Shaping an antibody Fv against a Curtobacterium DUF3846 protein

The surface covered by this antibody Fv lay on a DUF3846 domain-containing protein from Curtobacterium and consisted largely of loops. One part ran from a loop into a strand bearing an aspartate. Another placed a pair of acidic loop residues beside a helical methionine and tyrosine, and a third was a loop rich in small residues and ending in proline.

The target sequence, which may represent one domain of the protein, was: MNARESTLQGTREQIGCRLVDVVRLDGRIDAWIDDEGMYAGERNDLATVAAVALGRSRAASPLFGTVLFLTYDEAGDTRSLSPDQYKAVLAAFEHARAALDRAEALTAVFRQQ

The starting Fv was: VH: QVQLQESGPGLVKPSETLSLTCTVSGFSVSDYVLHWVRQAPGKGLEWLGVITSKGKTIYNTPFTSRLTISVDTSKNQFSLKLSSVTAADTAVYYCARLGGGALDHWGQGTLVTVSS VL: EIVLTQSPDFQSVTPKEKVTITCRASQSVFDLLHWYQQKPDQSPKLLIKHESQLLSGIPSRFSGSGSGTDFTLTINSLEAEDAATYYCQQAYSKQRTFGQGTKLEIK

Co-folded model of the target and the binder:
């Protein structure tokens, strides 16, 4: 959810005033990402798994850095998520958290053996 | 209008330092990730390195001991210095801007010849 | 280091033919593979980003496909103005690398 702004400049301010890339997801939801995220070395596993739950291909790269979820109107202008879209994103993140927790538990079992 | 333009000496003597400047307009160097790429005559593109908007640099491994990339926000420029040059450093040097994960805007390139 | 190997190195082509250029990565780069066109005495120009996303203003005869390690740039009906050298670039590693290039010439 974007509580502050729905413009390109407002999105850059939330991510850190950079050129951003946009990943189209299901339900008119766009993921906005920081072009510098890969250079910082910070993979965002939670947002990556959530994006797959929202329609991103499993063959697509991991997402890096801060990810903002926004929508657009009929004119193509960026907007904050509707209540239904926000709920969908929250559900995707809950799914992602659970999936990552299971993966971490499995890794810990293998490491002990 | 986004533009990048390389400038610097076209001829550098062996063992000296190659120094180039990229002057940009239509955007601020402090807002973008900026790259240097070179191309030896008749050869392919070779990535040299990058400077992020926060000043972090990453260099192509063979160049780590000789390469410095820096930014001057007051002049809206970023620079390349390559020390201890040899004839193998003769190339067209390009500056480029990262946009959407790819190099979406390039300078015209400037030829630098290393010769005695 | 991720090595990108293009094929062919060189191809002499006739207008209106379909041309296929391949790029193979030494390890998976997912969809973080870009294609550039460089005409003689010009700077490289971004054609396709993220494996298949055509840049605005690029003719629809250009397309990209693939993922992981094997990528293809296709020119569906070659035009004379497409004579150029084409480079793939991976952006998965912080150490960016280019393929060696594929030069297309018109017969």
């Amino acid at each position: 959810m974007n509580a502050r702004e729905s413009t390109l400049q407002g999105t850059r301010e939330q991510i850190g005033c950079r050129l951003v890339d946009v990943v189209r997801l299901d339900g008119r939801i766009d993921a906005w990402i920081d072009d510098e995220g890969m250079y910082a070395g910070e993979r965002n596993d939670l947002a990556t798994v959530a994006a797959v739950a929202l329609g991103r291909s499993r063959a697509a790269s991991p997402l890096f850095g801060t990810v903002l979820f926004l929508t657009y109107d009929e004119a193509g202008d960026t907007r904050s998520l509707s209540p239904d879209q926000y709920k969908a994103v929250l559900a995707a993140f809950e799914h992602a958290r659970a999936a990552l927790d299971r993966a971490e538990a499995l890794t810990a079992v293998f490491r002990q053996q | 209008q986004v533009q990048l333009q390389e400038s610097g000496p076209g001829l550098v003597k062996p063992s000296e330092t190659l120094s180039l400047t990229c002057t940009v307009s239509g955007f601020s160097v402090s807002d973008y990730v900026l790259h240097w790429v070179r191309q030896a005559p008749g050869k392919g593109l070779e990535w040299l390195g990058v400077i992020t908007s926060k000043g972090k640099t990453i260099y192509n491994t063979p160049f780590t001991s000789r390469l410095t990339i820096s930014v001057d926000t007051s002049k809206n420029q970023f620079s390349l210095k390559l020390s201890s040059v040899t004839a193998a450093d003769t190339a067209v040097y390009y500056c480029a801007r990262l946009g959407g994960g790819a190099l979406d805007h390039w300078g015209q390139g400037t030829l630098v010849t290393v010769s005695s | 280091e991720i090595v990108l190997t293009q094929s062919p190195d060189f191809q002499s082509v006739t207008p209106k033919e379909k041309v296929t250029i391949t790029c193979r990565a030494s390890q998976s780069v997912f969809d973080l593979l870009h294609w550039y066109q460089q005409k003689p005495d010009q700077s490289p120009k971004l054609l396709i980003k993220h494996e298949s996303q055509l840049l605005s203003g690029i003719p629809s005869r250009f397309s990209g496909s693939g993922s992981g390690t094997d990528f293809t740039l296709t020119i569906n009906s070659l035009e004379a103005e497409d004579a150029a050298t084409y480079y793939c670039q991976q952006a998965y590693s912080k150490q960016r690398t280019f393929g060696q290039g594929t030069k297309l010439e018109i017969k």

All structures and binding effects described here were predicted by computer, and none was measured. Residues are numbered sequentially along each chain, without an antibody numbering scheme.

In the starting model, target Y39 was surrounded by heavy-chain V33, H35, V50, T52 and I58 and by light-chain K94 and R96. Heavy-chain S53 hydrogen-bonded to target R18 and E36, while the glycine-rich CDR-H3 offered its backbone to target D35. CDR-L1 lay along target A60, S61 and P62, and light-chain K49 and H50 met target D21. At each step, a script applied one or more mutations to the best design so far, called the incumbent, and the variant was compared with it.

The first step combined heavy-chain L34->G and G99->R, and was predicted to be damaging. Heavy-chain L34 had made no stable contact with the target, and G99 had only grazed target L19 and D35. The variant could not be placed reliably, so there were no new contacts to examine. A leucine at this point in CDR-H1 usually faces the domain core, and its removal may have unsettled the loop, although the step did not separate the two mutations. The starting design remained the incumbent.

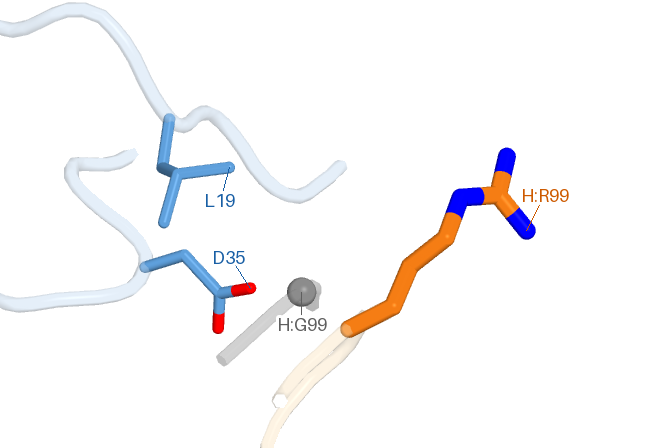
Heavy-chain G99->R is shown near target L19 and D35, with the old side chain in gray, the new one in orange and target residues in blue. The close-ups each come from a single predicted structure, whose polar contacts are dashed; the text goes by what most predictions agree on, which may be fewer bonds.

In the second step, heavy-chain D31->S and G99->R with light-chain R96->H were predicted to be advantageous. The new CDR-H3 arginine lay against target L19 and D35, formed a salt bridge with D35 and hydrogen-bonded to the backbone of V20. Light-chain H96, in CDR-L3, preserved the packing and hydrogen bond with target Y39 and also reached M38. Heavy-chain S31, like the aspartate before it, made only glancing contact. Elsewhere, light-chain F30 gained target A59 and light-chain K94 gained target M38, while light-chain K49 and H50 released target D21 and heavy-chain L98 left target D35. Arginine plausibly suited its site because it offered an aliphatic stem to a leucine and a positive tip to an aspartate, but the credit belonged to the set. All three mutations were carried forward.

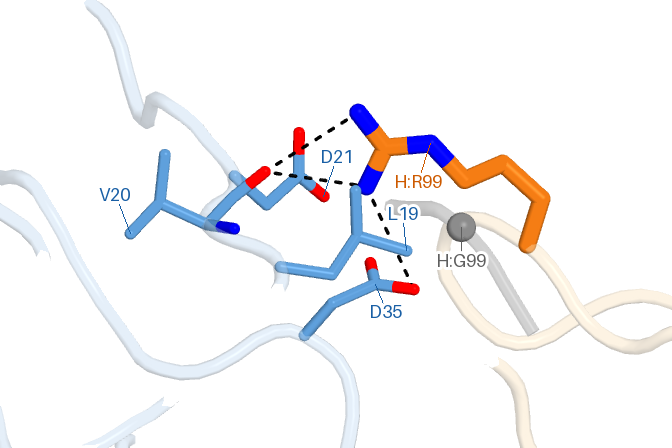
Heavy-chain G99->R is shown with target L19, V20, D21 and D35.

Heavy-chain G100->H, the third step, was predicted to be advantageous. Glycine at this CDR-H3 position had contributed only a backbone hydrogen bond to target D35. Histidine kept that bond and added a ring that rested against target D21 and hydrogen-bonded to it. The gain probably came from re-engaging the aspartate that the light chain had released. This variant became the incumbent.

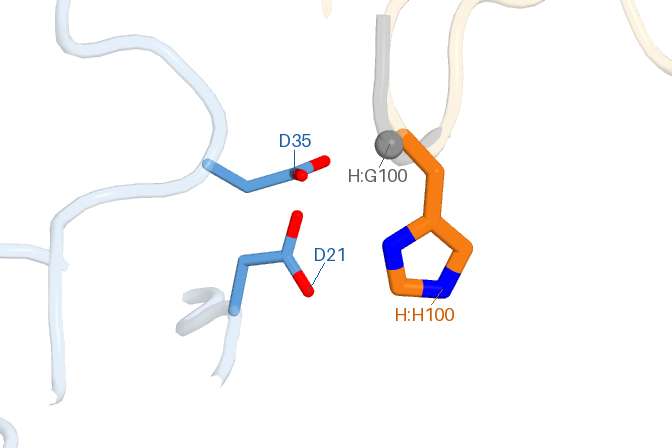
Heavy-chain G100->H is shown with target D21 and D35.

The fourth step made light-chain D31->H, which was predicted to be damaging. In CDR-L1, the aspartate had nestled against target A60 and hydrogen-bonded to the backbone of S61, while its own backbone bonded to that of A59. Histidine merely brushed A59 and A60. A short hydrogen-bond acceptor apparently fitted this exposed stretch of main chain better than a ring did, and the aspartate was retained.

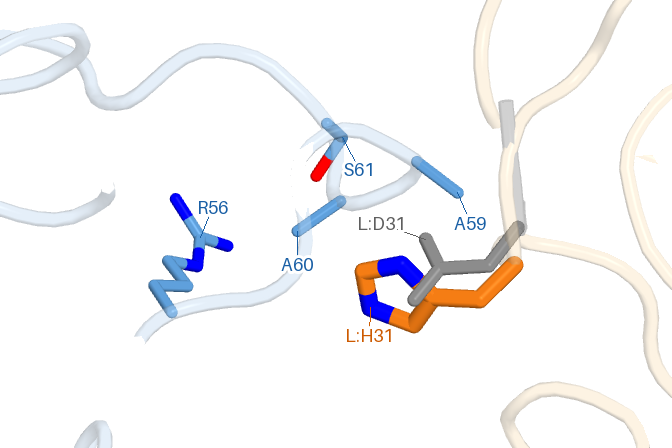
Light-chain D31->H is shown with target R56, A59, A60 and S61.

For the fifth step, heavy-chain S31->H, V33->F and S53->K were together predicted to be severely damaging. Heavy-chain S31 had been peripheral, but V33 in CDR-H1 had sat against target E36 and Y39, and S53 in CDR-H2 had held E36 through both backbone and side chain. No dependable binding arrangement emerged for the variant. All three replacements were larger, which made crowding a reasonable explanation, though none could be blamed individually. The incumbent stood.

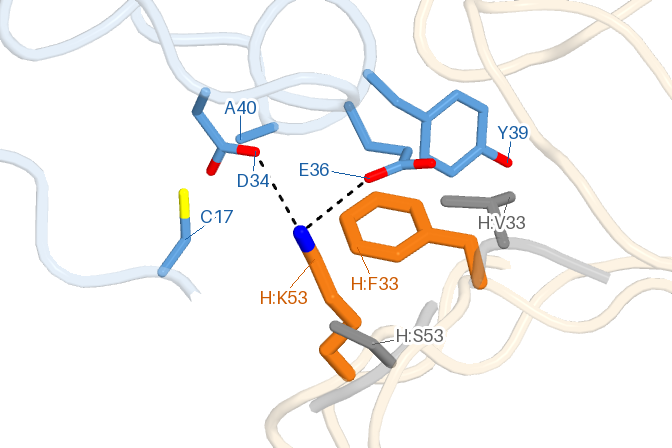
Heavy-chain S53->K and V33->F are shown with target C17, D34, E36, Y39 and A40.

The sixth step joined heavy-chain V33->D and S53->H to light-chain A91->V, and the prediction was strongly damaging. The model again gave no trustworthy placement. An aspartate in place of the valine would have brought negative charge close to target E36, and histidine may have been too large to reproduce the serine's hydrogen bonds to that glutamate. Light-chain A91 had only skimmed target M38, and its part was unknown. All three mutations were discarded.

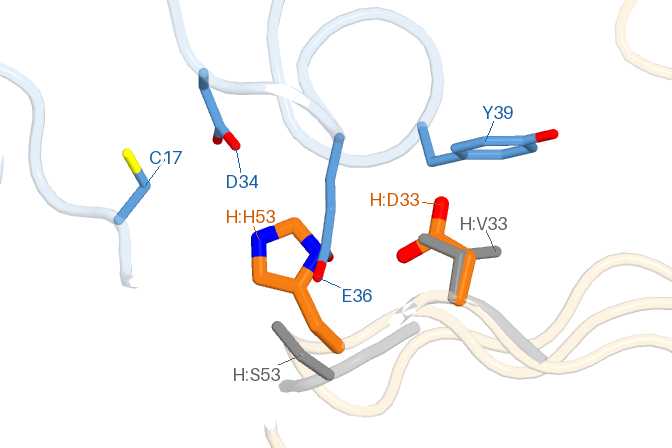
Heavy-chain S53->H and V33->D are shown with target C17, D34, E36 and Y39, with the variant laid onto the earlier design's pose.

At the seventh step, light-chain Y92->M was predicted to be tolerated, with no appreciable change. Tyrosine in CDR-L3 had leaned on target P62, and methionine did the same, suggesting that a flexible nonpolar chain could cover the proline about as well as a ring. With nothing gained, the incumbent kept its tyrosine.

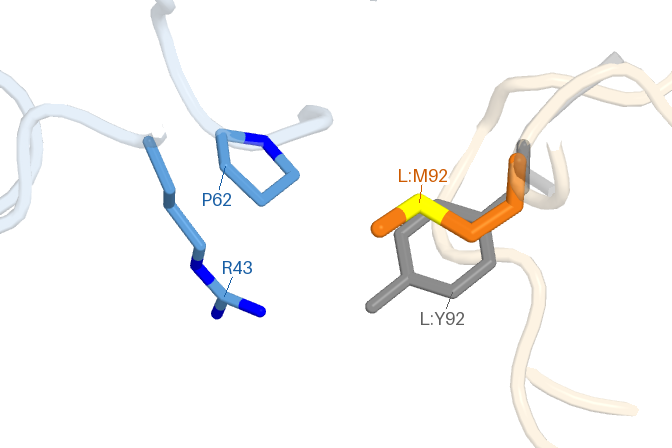
Light-chain Y92->M is shown with target R43 and P62.

The eighth step, heavy-chain K56->S, was predicted to be neutral. The CDR-H2 lysine had hydrogen-bonded to the backbone of target Y39, whereas serine made no lasting contact. Hydrogen bonds from heavy-chain S30 to target R18 also disappeared. The contacts did not explain why these losses cost so little, although polar bonds that compete with water often contribute little. The lysine stayed.

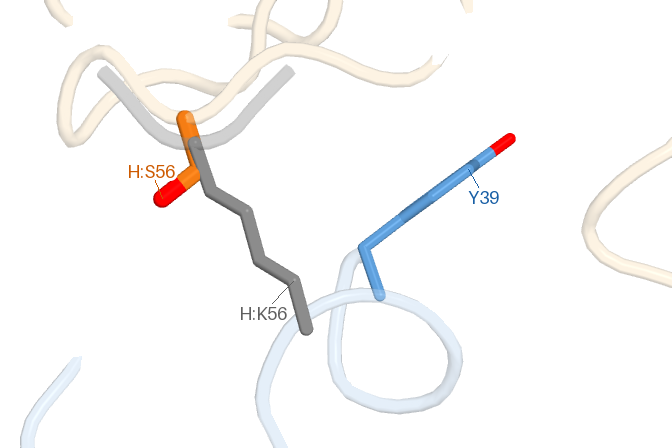
Heavy-chain K56->S is shown with target Y39.

Light-chain H96->W was tried in the ninth step and was predicted to be highly damaging. Histidine had fitted against target M38 and Y39 and hydrogen-bonded to the tyrosine, but tryptophan scarcely met Y39. Neighbouring contacts suffered too: heavy-chain V33 lost target Y39, light-chain K94 lost target M38, and heavy-chain S30 lost a hydrogen bond to target R18. The broad, rigid indole probably could not fit where histidine or the earlier flexible arginine had, and so disturbed the pocket around Y39. Histidine was kept.

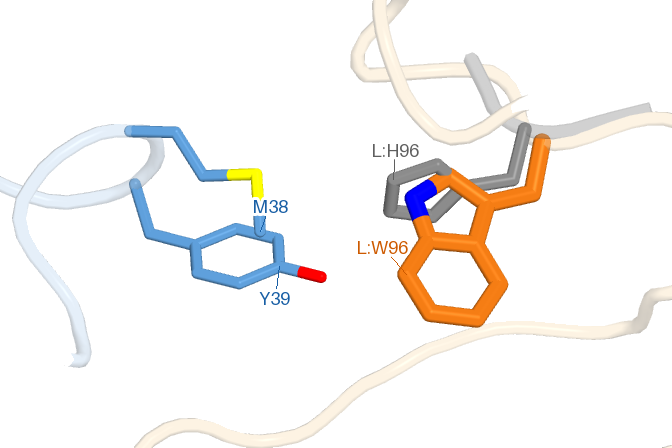
Light-chain H96->W is shown with target M38 and Y39.

The tenth step brought together heavy-chain S53->N and R99->H with light-chain H96->G, a combination predicted to be severely damaging. Asparagine touched target E36 without the serine's hydrogen bonds. Heavy-chain H99 only grazed target L19 and D35, giving up the salt bridge and the bond to the V20 backbone, and light-chain G96 offered nothing to target M38 or Y39. Heavy-chain H100 gained a hydrogen bond to target D35, while heavy-chain K56 lost its bond to target Y39. The damage probably reflected several sites weakening at once, and the incumbent was unchanged.

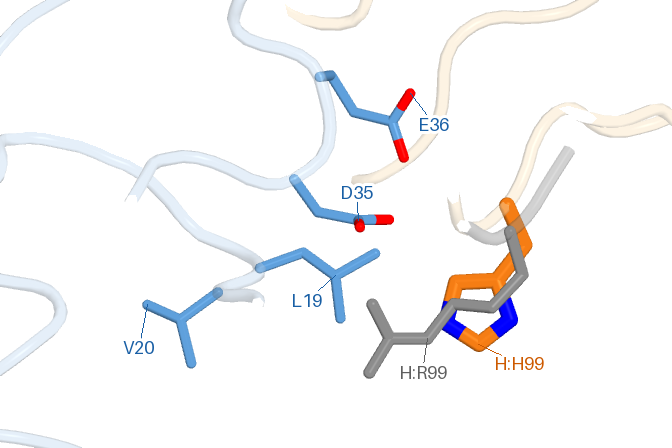
Heavy-chain R99->H is shown with target L19, V20, D35 and E36.

In the eleventh step, heavy-chain V33->I was predicted to be damaging. Isoleucine contacted target E36 and Y39 just as valine had, and the only loss was a hydrogen bond from heavy-chain S30 to target R18. The contacts therefore gave little explanation. The site may have been too snug for an added methylene group, a reading consistent with the earlier phenylalanine variant. Valine remained.

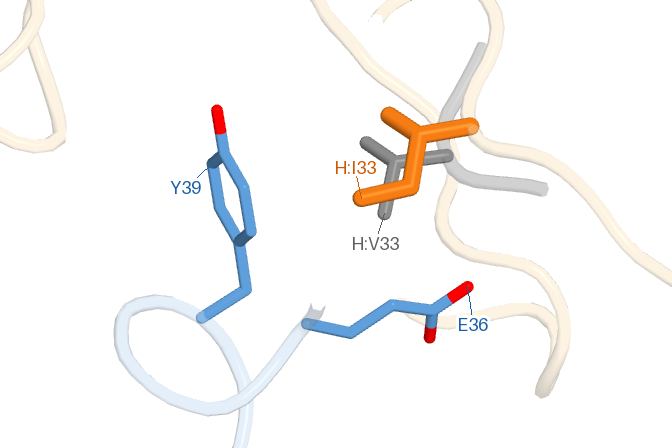
Heavy-chain V33->I is shown with target E36 and Y39.

Heavy-chain V50->L and H100->Y formed the twelfth step and were predicted to be tolerated, leaving the design about level. Leucine replaced valine against target Y39. Tyrosine kept the packing on target D21 and the backbone bond to D35, but lacked the histidine's hydrogen bond to D21, and light-chain H96 lost touch with target M38. Covering D21 with a ring may thus have mattered more than bonding to it, unless the leucine offset a loss. Neither mutation was adopted.

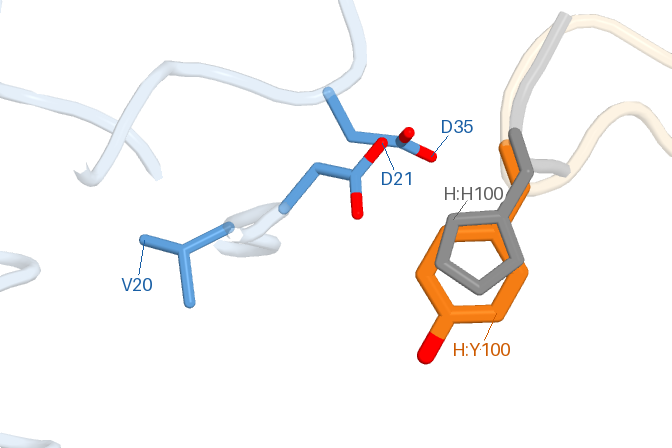
Heavy-chain H100->Y is shown with target V20, D21 and D35.

The thirteenth step paired heavy-chain G101->K with light-chain F30->Y and was predicted to be advantageous. By then the CDR-H3 glycine had no persistent contact, and lysine reached target M38, presumably using its long hydrocarbon stem against the methionine. In CDR-L1, tyrosine covered target A59 through P62 as phenylalanine had. The M38 contact was the visible difference, but a more polar ring may also have suited the target loop, and the two effects were not separated. Both mutations entered the incumbent.

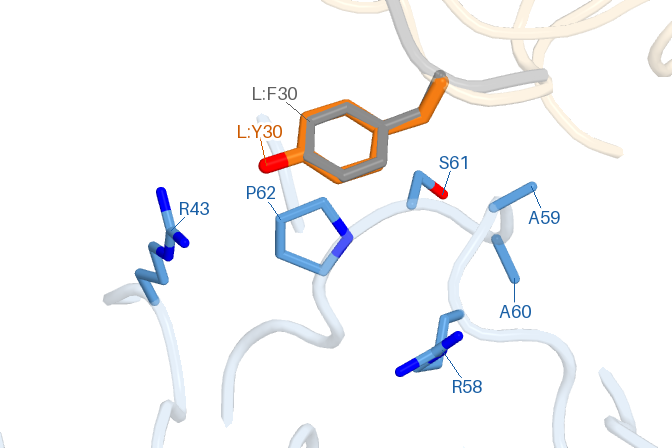
Light-chain F30->Y is shown with target R43 and the loop from R58 to P62.

Light-chain L32->A, in the fourteenth step, was predicted to make little difference. The CDR-L1 leucine had rested on target S61, which alanine hardly reached, and light-chain Y30 lost its contact with target P62. A large hydrophobic side chain apparently earned little against a small polar serine. The incumbent retained leucine.

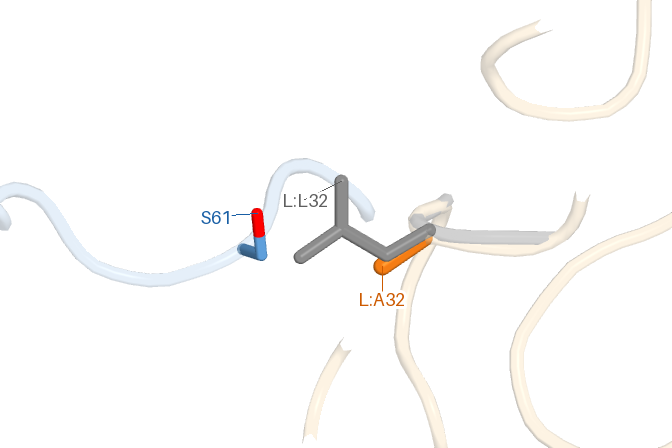
Light-chain L32->A is shown with target S61.

For heavy-chain T52->N, the fifteenth step, the predicted effect was damaging. Threonine in CDR-H2 had lined the pocket for target Y39, whereas asparagine hydrogen-bonded to target E36 instead. Heavy-chain S31 gained a bond to target R18, but heavy-chain S53 lost its backbone bond to E36 and heavy-chain K54 lost its bond to the backbone of target G16. The new polar contacts seemingly did not repay the lost packing and the disturbance along the loop. The mutation was dropped.

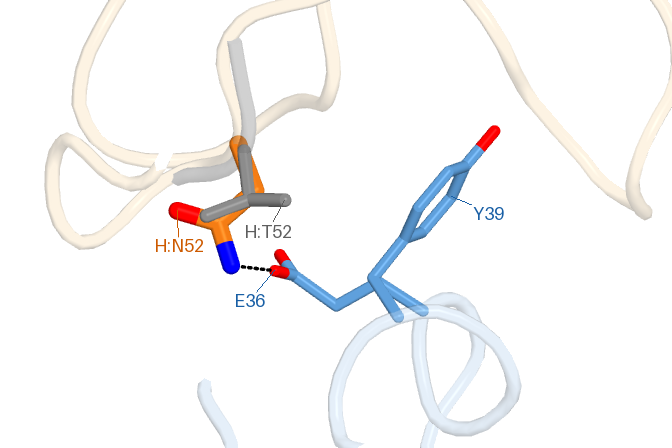
Heavy-chain T52->N is shown with target E36 and Y39.

The sixteenth step introduced heavy-chain S53->R and light-chain L32->K, which were predicted to be very damaging. The serine had bonded to target E36 and the leucine had touched target S61, but the variant had no reliable position on the target. Arginine might seem a natural partner for a glutamate, yet it was much larger than serine and would also have been near target R18. Crowding or charge repulsion was plausible, as was a cost from the light-chain lysine. The incumbent stood.

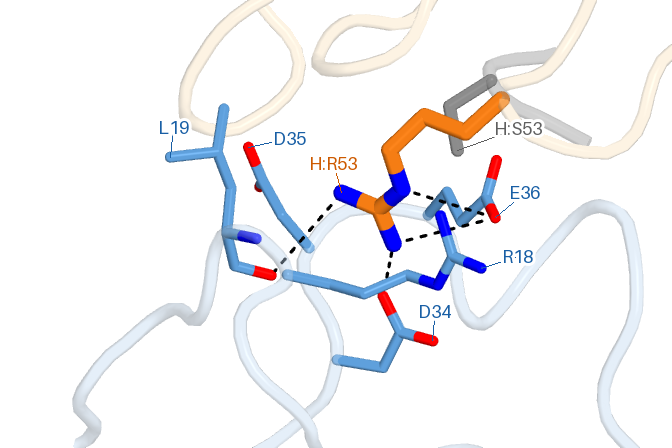
Heavy-chain S53->R is shown with target R18, L19, D34, D35 and E36.

At the seventeenth step, light-chain Y92->S was predicted to be tolerated, without clear gain or loss. Serine gave up the contact with target P62 and only brushed M38. Taken with the methionine variant, this suggested that the position contributed little. The tyrosine was left in place.

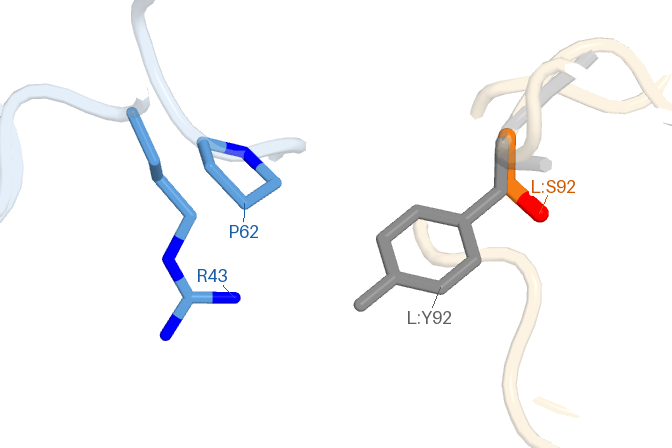
Light-chain Y92->S is shown with target R43 and P62.

Heavy-chain S53->T and R99->G, the eighteenth step, were predicted to be severely damaging. Threonine preserved the serine's hydrogen bonds to target E36 and added some packing. Glycine abandoned the arginine's contacts with target L19, V20 and D35, and heavy-chain H100 no longer lay against target D21. The contacts pointed to loss of the arginine as the likelier cause, although a cost from threonine could not be excluded. Neither mutation was kept.

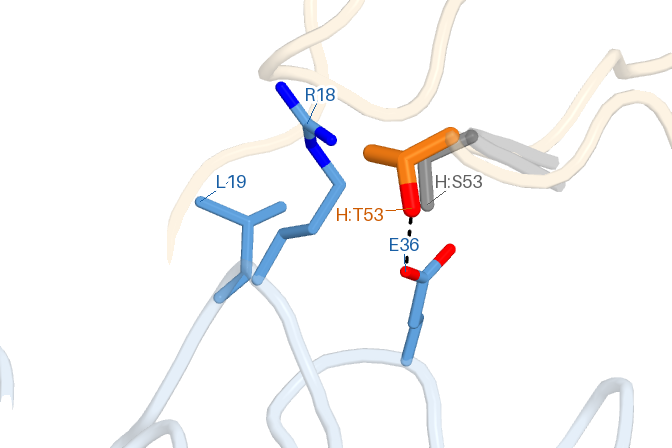
Heavy-chain S53->T is shown with target R18, L19 and E36.

The best design overall was the incumbent from the thirteenth step, carrying heavy-chain D31->S, G99->R, G100->H and G101->K with light-chain F30->Y and R96->H. It was predicted to be far better than the starting Fv, although its modelled interface was only moderately certain.

Its sequence was: VH: QVQLQESGPGLVKPSETLSLTCTVSGFSVSSYVLHWVRQAPGKGLEWLGVITSKGKTIYNTPFTSRLTISVDTSKNQFSLKLSSVTAADTAVYYCARLRHKALDHWGQGTLVTVSS VL: EIVLTQSPDFQSVTPKEKVTITCRASQSVYDLLHWYQQKPDQSPKLLIKHESQLLSGIPSRFSGSGSGTDFTLTINSLEAEDAATYYCQQAYSKQHTFGQGTKLEIK

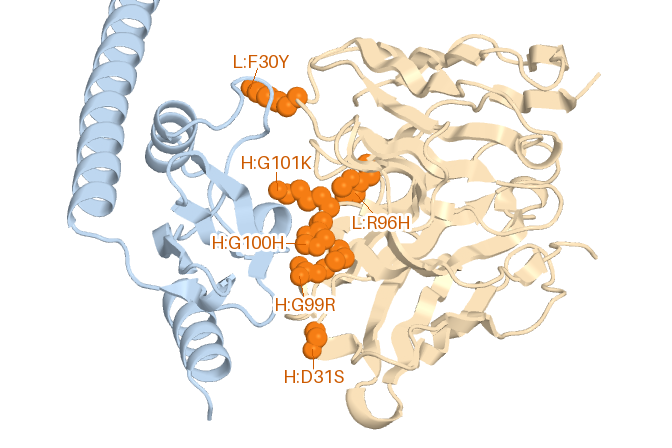
The whole final complex is shown with the target in pale blue, the binder in pale orange and the side chains that differ from the start as orange spheres.

Taken together, the predictions favored a close-fitting pocket around target Y39 and its neighbours E36 and M38. Single mutations supported compact valine and threonine at heavy-chain positions 33 and 52, and a modestly sized, hydrogen-bonding histidine at light-chain position 96. They also supported a short aspartate at light-chain position 31, against the target loop that the aromatic residue at light-chain position 30 covered. A small hydroxyl side chain at heavy-chain position 53 appeared to suit target E36, although that position was never changed alone.

In CDR-H3, the predictions favored side chains over glycine: arginine at heavy-chain position 99 for target L19, V20 and D35, a ring at position 100 for target D21, and possibly lysine at position 101 for target M38. Of these, only the histidine at position 100 was tested in isolation. Heavy-chain position 56 and light-chain positions 32 and 92 accepted smaller residues with little predicted effect. The changes to avoid were added bulk at heavy-chain position 33 or light-chain position 31, tryptophan at light-chain position 96, and the exchange of packing on Y39 for a polar contact, along with combinations that put large or acidic residues beside target E36 or removed the arginine facing target D35.